A minibinder for a Nitrososphaerota response regulatory domain

The site on this target, a response regulatory domain-containing protein from unclassified Nitrososphaerota, posed a mixed chemical problem. Exposed leucine and isoleucine side chains lay among the glutamates of a helix, next to a lysine-rich stretch containing a phenylalanine. A binder had to cover the nonpolar surface while leaving the surrounding charges paired or in water.

Target sequence: MTSVPGSPMNNNGKKRILVVDDDFNITELTQIILETAGYECQTTNSGKECVKLLGDKNDRFDLILLDVAMPGFSGLDVVNTVKEQKLFPLKRIVLFTASSAPFLEDKEIKGIGVLDCFKKPFKKPDLLSAVQRYVTS

Starting binder sequence: MEEKLKKLTKKEKKKIALFAYTLLELLLKIREARKNKGKAKEEKELYKEAEEFIKKTKEEYGISEEDIFEFLDETTIEELAKNVKKGRKLKKSQ

Here is the predicted structure of the unmutated complex.
Amino acid sequence: MTSVPGSPMNNNGKKRILVVDDDFNITELTQIILETAGYECQTTNSGKECVKLLGDKNDRFDLILLDVAMPGFSGLDVVNTVKEQKLFPLKRIVLFTASSAPFLEDKEIKGIGVLDCFKKPFKKPDLLSAVQRYVTS
Amino acid sequence: MEEKLKKLTKKEKKKIALFAYTLLELLLKIREARKNKGKAKEEKELYKEAEEFIKKTKEEYGISEEDIFEFLDETTIEELAKNVKKGRKLKKSQ
């Protein structure tokens, strides 16, 4: 069982972010924003593919930006699967939710065990500020 | 930045939005070409097209690169994605 490296800086010094959303245009735009800001970024449009990526010991991600409202296999389905199968640290996952989703308030986020919930809709500067906080805490 | 956009007329905001989405589509094409090995010539041509678009927009309309990026920063990612998706559908039907 190879351990995860103790420092992300051993991999070019760049933080690596996985962006998960069923809308290709959102993942493409978010990837451009993050890469321009100096992050490594991978995307997927499938919650099931997300679970596969998070369970692969050869893949590493410092932060996961995970949309909740995905058809067929939601962001909560991803979190539940990852938690049940102990595939990946939940504290590296941030859920993206619509502001009209009342069951995902801050106290419910703590109960789920993820790092945070980031409300949609969002602008580029707000995303970058939040991601900077998440990767440095 | 927000205050610049709030001071513009409705006609000026529409024109900036049109130019911003045009530039955004070019930037997306550049990124797609960059990801595909063997498309380096296409990437270079697209980058030149984007530079010429920015120059022409400033010279002919007085709309700067800063005005365009300010619009992009003040528009939500969801709204940007919606307008890009709409443009891609129109090209597909032609």

The 94-residue binder met the site with its first, third and fourth helices and a loop. Each variant was made from the best design so far, called the reference, and compared with it. All structures, and every gain, loss or lack of change, were computed rather than measured.

The first variant was Lys85→Ile, in the binder's fourth helix, where the lysine formed a salt bridge with target Asp23. It was predicted to bind about as well as the starting design and was not kept. Isoleucine made no steady contact, suggesting that the bridge had contributed little.

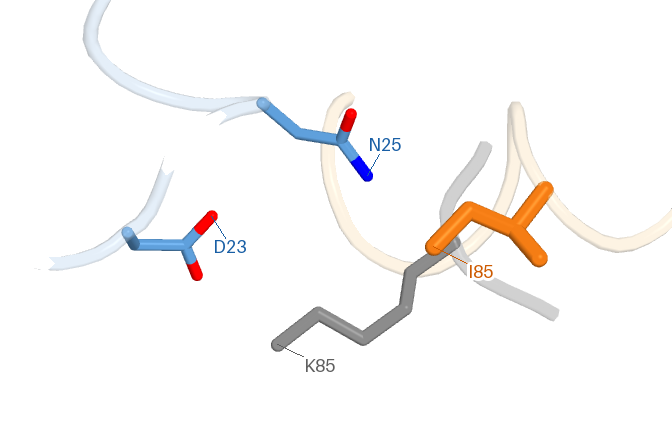
Lys85→Ile near target Asp23 and Asn25, with the old side chain gray, the new one orange and target residues blue. Each close-up shows one of several predicted models, with close polar atoms joined by dashes; the text follows the consensus of the predictions, so the two can differ.

Leu28→Ala shortened a first-helix side chain that rested against target Glu28 and Ile32. This variant was predicted to bind far better and became the reference. Alanine touched target Glu35, binder Tyr21 gained contact with target Glu28 and Ile32, and binder Leu24 moved from target Leu29 to Ile32. Binder Arg31 lost its packing against target Gln31 and its salt bridge to Glu35. The smaller residue probably let the whole helix settle more favorably.

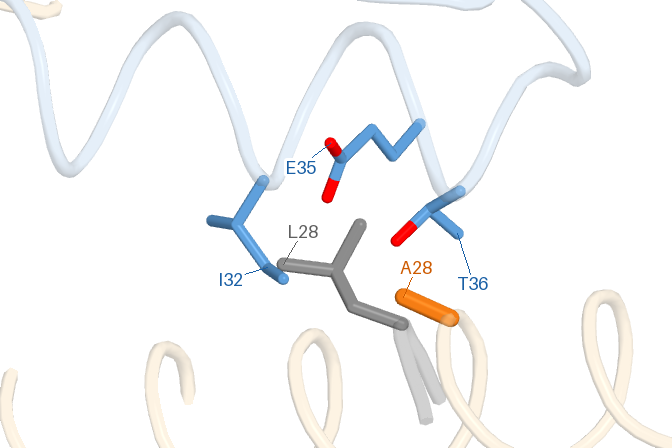
Leu28→Ala with target Ile32, Glu35 and Thr36, the old binder superimposed on the new pose.

Ile77→Val trimmed a fourth-helix residue that touched target Leu29, Ile33, Phe122, Lys123, Lys124 and Leu127 and shared a backbone hydrogen bond with Phe122. The variant was predicted to bind far worse. Valine kept only the packing and hydrogen bond with Phe122, so in this background isoleucine's extra carbon appeared necessary to span the patch.

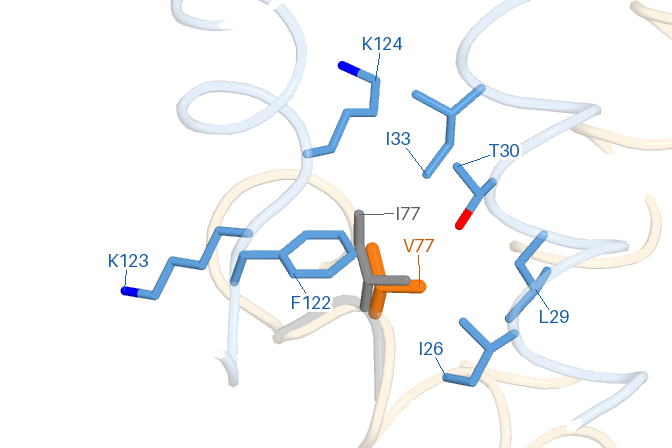
Ile77→Val among target Leu29, Ile33, Phe122 and their neighbors.

Tyr21→Gln/Leu27→Ala/Lys85→Gln altered the first and fourth helices. The tyrosine had hydrogen-bonded to target Glu28 and lain against it and Ile32, while the leucine touched target Thr36 and the lysine target Asn25. Predicted binding was far worse. Binder Gln21 and Ala27 only grazed the target, although Gln85 hydrogen-bonded to target Asn25. Lost first-helix packing was a plausible cause, but no substitution was isolated.

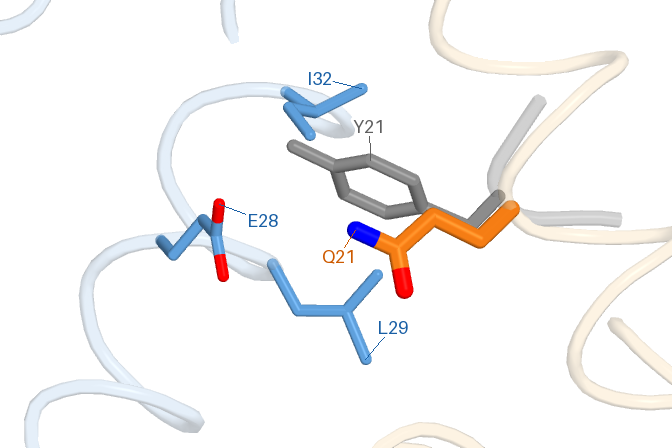
Tyr21→Gln beside target Glu28, Leu29 and Ile32.

Next came Leu24→Ile/Arg31→Leu/Glu78→Leu. In the reference, binder Leu24 touched target Ile32 and Thr36, binder Arg31 touched target Thr36 and Gly38, and both hydrogen-bonded with Thr36. Binder Glu78 lay against target Ile26. The combination was predicted to bind far worse. It could not be placed reliably on the target, leaving no contacts from which to apportion blame.

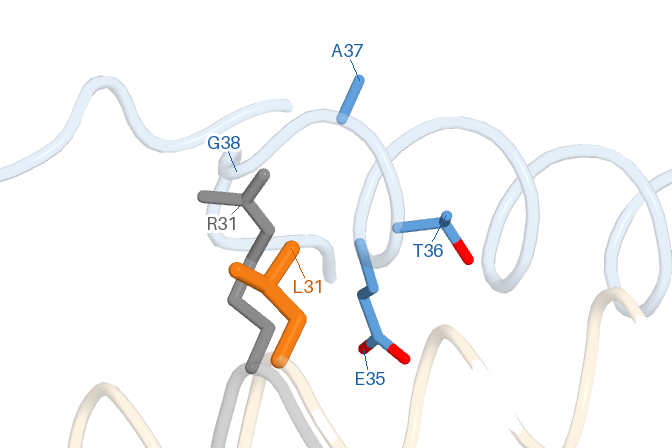
Arg31→Leu near target Glu35 through Gly38, the variant overlaid on the reference pose.

Glu78→Gln removed the charge from the fourth-helix residue lying against target Ile26. Made alone, it was predicted to bind far worse, and no dependable binding arrangement emerged. Since the two side chains are similar in size, the charge may have mattered, though contact with an isoleucine did not explain why.

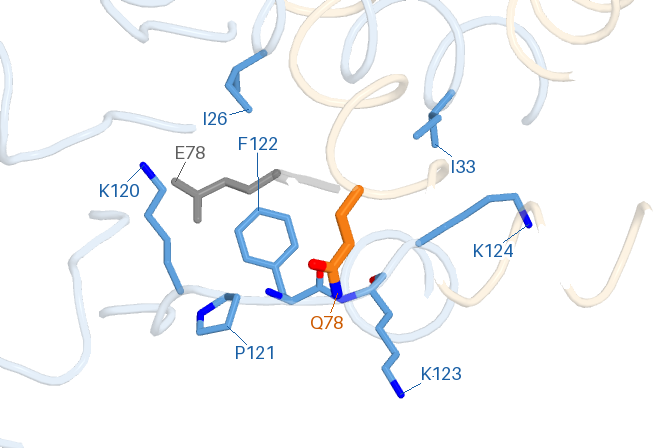
Glu78→Gln overlaid on the reference pose, with target Ile26, Ile33 and Lys120 through Lys124.

Leu80→Lys put a charge where the fourth helix met target Leu29. The result was predicted to bind much worse, with its position on the target uncertain. A likely reason was the loss of leucine's fit against a nonpolar partner, perhaps compounded by the cost of taking a charge out of water.

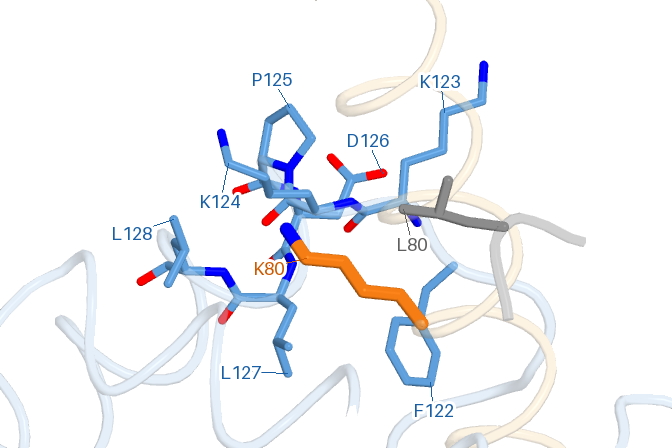
Leu80→Lys overlaid on the reference pose, with target Phe122 through Leu128.

Leu80→Ala offered the same target Leu29 a small nonpolar partner. It too was predicted to bind far worse and lacked a reliable pose. As alanine brought no charge, the two variants together suggested that leucine's hydrophobic bulk was needed, whether for the interface or for the binder's own fold.

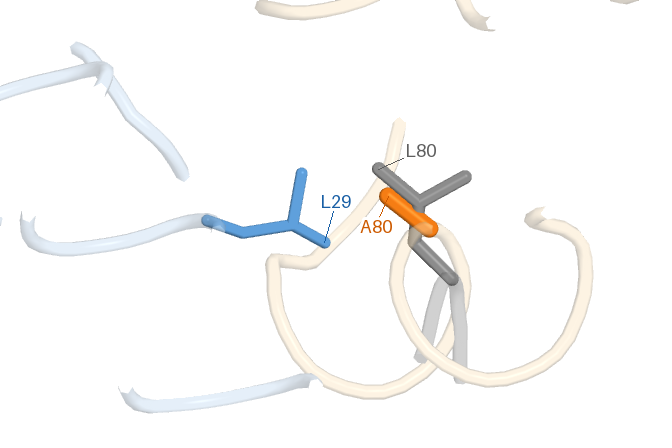
Leu80→Ala beside target Leu29.

Leu72→Ile changed the branching of a third-helix residue that only brushed target Lys124. This variant was predicted to bind far worse. Isoleucine made the same faint contact, but the binder shifted. Its Tyr21 lost packing against target Glu28 and Ile32, its Leu24 left Ile32, and its Arg31 regained the salt bridge to target Glu35. The effect was probably indirect, transmitted through the packing of the binder's helices.

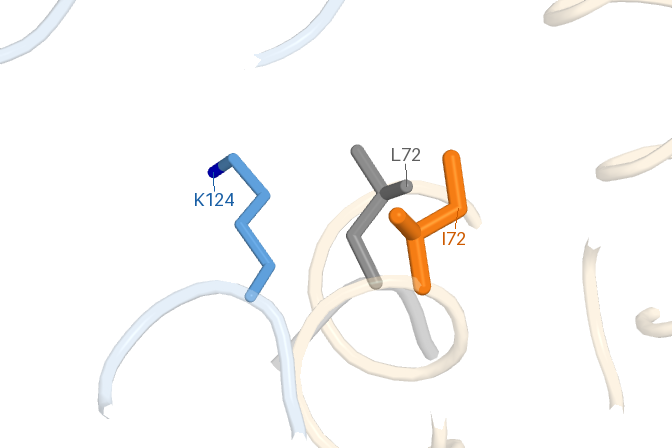
Leu72→Ile beside target Lys124.

Leu72→Tyr/Glu74→Gln/Thr76→Leu changed that leucine again, along with a glutamate salt-bridged to target Lys123 and a loop threonine resting on target Pro121 and Phe122. Binding was predicted to be far worse, and the model gave no trustworthy placement. Loss of the charge pair or crowding by either larger side chain could have been responsible.

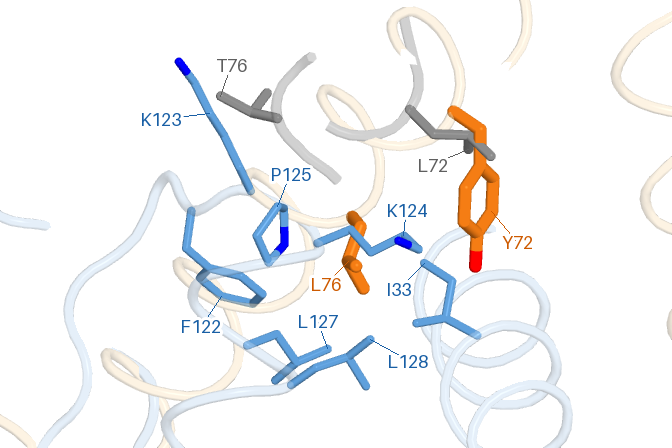
Leu72→Tyr and Thr76→Leu overlaid on the reference pose, with target residues including Ile33 and Phe122 through Pro125.

Lys14→Gln/Arg31→Glu/Arg88→Lys replaced three basic binder residues. The lysine had no steady target contact, Arg31 touched target Thr36 and Gly38 and hydrogen-bonded to the Thr36 backbone, and Arg88 paired with target Glu28. The variant was predicted to bind better and became the reference, with Ala28 retained. Binder Lys88 preserved the salt bridge, Glu31 touched only target Gly38, and Gln14 still had no steady partner. Binder Leu24 lost its packing against target Ile32 and its hydrogen bond to Thr36, but binder Lys35 no longer sat close to target Lys14. Reduced repulsion may have helped, although no single substitution could be credited.

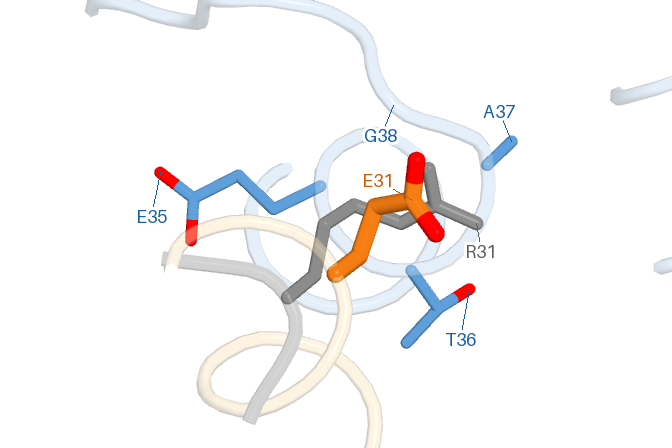
Arg31→Glu near target Glu35, Thr36, Ala37 and Gly38.

In Glu25→Ala/Glu31→Arg/Ile77→Val, the first glutamate had grazed target Ile32, the second had touched target Gly38, and the isoleucine had spanned the patch around target Phe122. This variant was predicted to bind worse. Arginine restored the hydrogen bond to the target Thr36 backbone, but binder Lys35 again approached target Lys14. Valine held target Leu29, Ile33 and Phe122 while losing Lys123, Lys124 and Leu127. Renewed repulsion and thinner packing may have outweighed the recovered hydrogen bonding.

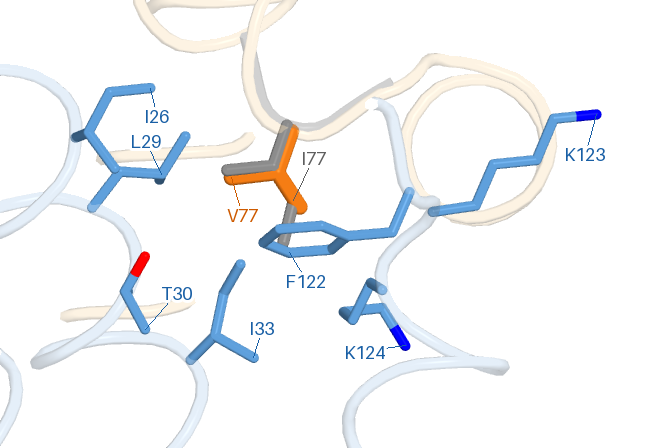
The Ile77→Val part of this variant, with target residues including Leu29, Ile33 and Phe122.

Glu25→Ala was then made alone, at its glancing contact with target Ile32. Predicted binding was essentially unchanged, and the reference stayed. Alanine was just as marginal a partner, and new contacts from binder Leu24 to target Thr36 and binder Lys35 to target Gly38 brought no evident benefit.

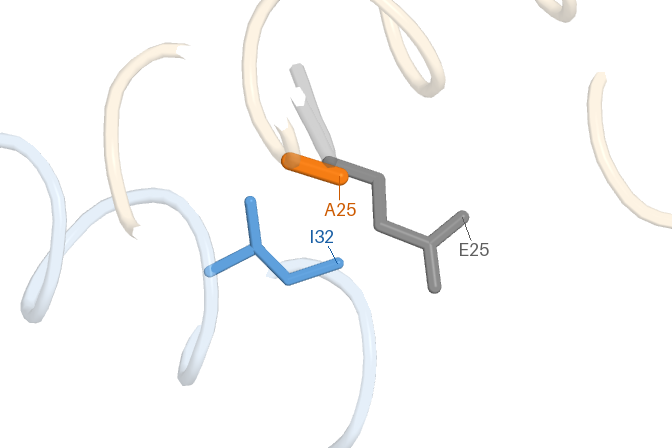
Glu25→Ala beside target Ile32.

Glu31→Arg/Phe69→Glu/Ile77→Val combined the substitutions facing target Gly38 and the Phe122 patch with one at a third-helix phenylalanine that had no steady target contact. It was predicted to bind far worse. Arginine again bonded to the target Thr36 backbone, valine again covered less surface, and binder Glu69 found no lasting partner. These contacts did not explain the larger loss, though replacing an aromatic ring with a charge might have disturbed the binder's fold.

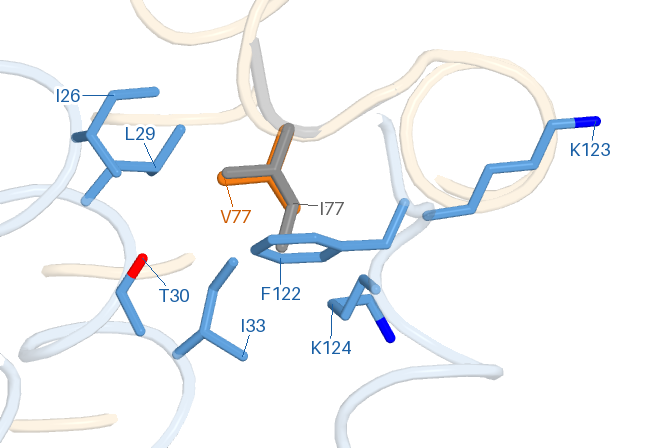
Ile77→Val in this combination, with target residues including Ile26, Leu29, Ile33 and Phe122.

Ile77→Val was repeated alone on the reference carrying Glu31, where isoleucine still reached from target Leu29 to Leu127. This time the variant was predicted to bind about equally well, and it was not adopted. Valine retained target Leu29, Ile33 and Phe122 and the backbone hydrogen bond, while binder Lys88 lost its bridge to target Glu28. Tolerance of valine therefore seemed to depend on the background. Every valine variant that fared worse also carried Arg31, although Glu31→Arg was never tested alone.

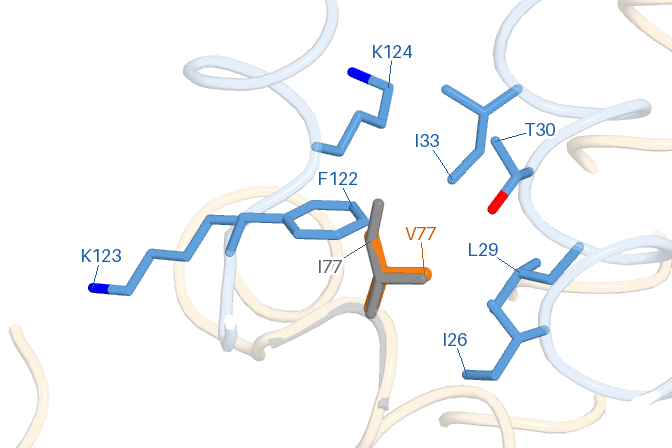
Ile77→Val alone, with target residues including Leu29, Ile33 and Phe122 through Lys124.

Leu27→Arg placed a positive charge at the first helix's contact with target Thr36. The variant was predicted to bind worse. Arginine still touched Thr36, and binder Leu24 regained a backbone hydrogen bond to it, so the contacts did not account for the decline. A nonpolar side chain may simply have suited this spot better.

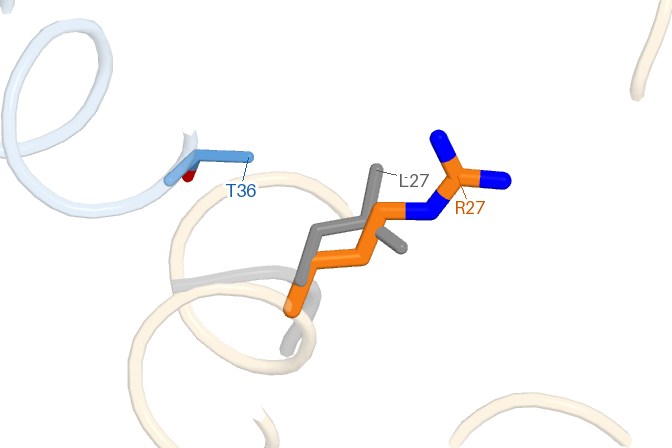
Leu27→Arg beside target Thr36.

Glu78→Gln was also repeated on this reference, where the glutamate still lay against target Ile26. Once more it was predicted to bind far worse. Glutamine had no steady contact and the binder moved, supporting the inference that the carboxylate helped maintain the pose.

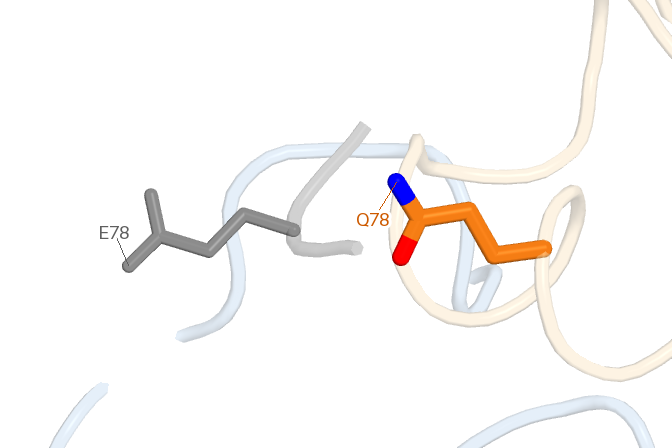
Glu78→Gln, with the old binder superimposed on the new pose and no target residue near enough to draw.

The best design overall was Lys14→Gln/Leu28→Ala/Arg31→Glu/Arg88→Lys. It was predicted to bind far better than the start, with a confidently modelled interface.

Final binder sequence: MEEKLKKLTKKEKQKIALFAYTLLELLAKIEEARKNKGKAKEEKELYKEAEEFIKKTKEEYGISEEDIFEFLDETTIEELAKNVKKGKKLKKSQ

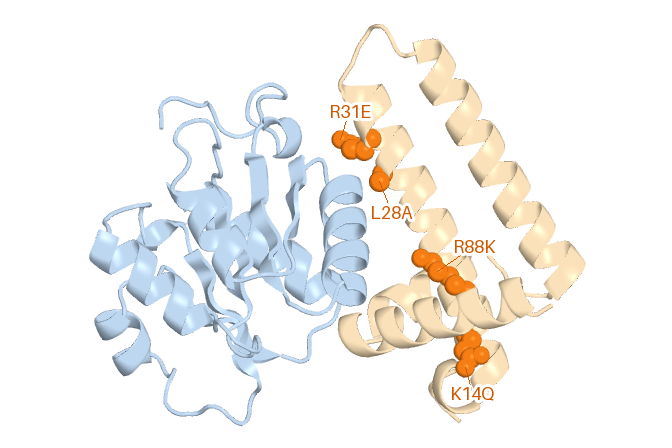
The whole final complex, with the target pale blue, the binder pale orange and side chains that differ from the start as orange spheres.

The predictions favored a nonpolar center, with binder Ile77 covering target Leu29, Ile33 and Phe122 and hydrogen-bonding to the Phe122 backbone, and binder Leu80 against target Leu29. Along the first helix, they favored a small residue at position 28, accompanied by Tyr21 against target Glu28 and Ile32 and Leu27 against target Thr36. At the rim, the best design kept Glu78 beside target Ile26 and Thr76 against target Pro121 and Phe122. Its Asp73, Glu74 and Lys88 paired with target Lys124, Lys123 and Glu28, respectively, though those bridges were not tested individually.

The predictions argued against neutralizing binder Glu78, shrinking or charging Leu80, and placing arginine at position 27 or, less certainly, 31. Valine at 77 was tolerated in only one background. They also favored leaving Leu72, and probably Phe69, alone, even though neither made much contact with the target.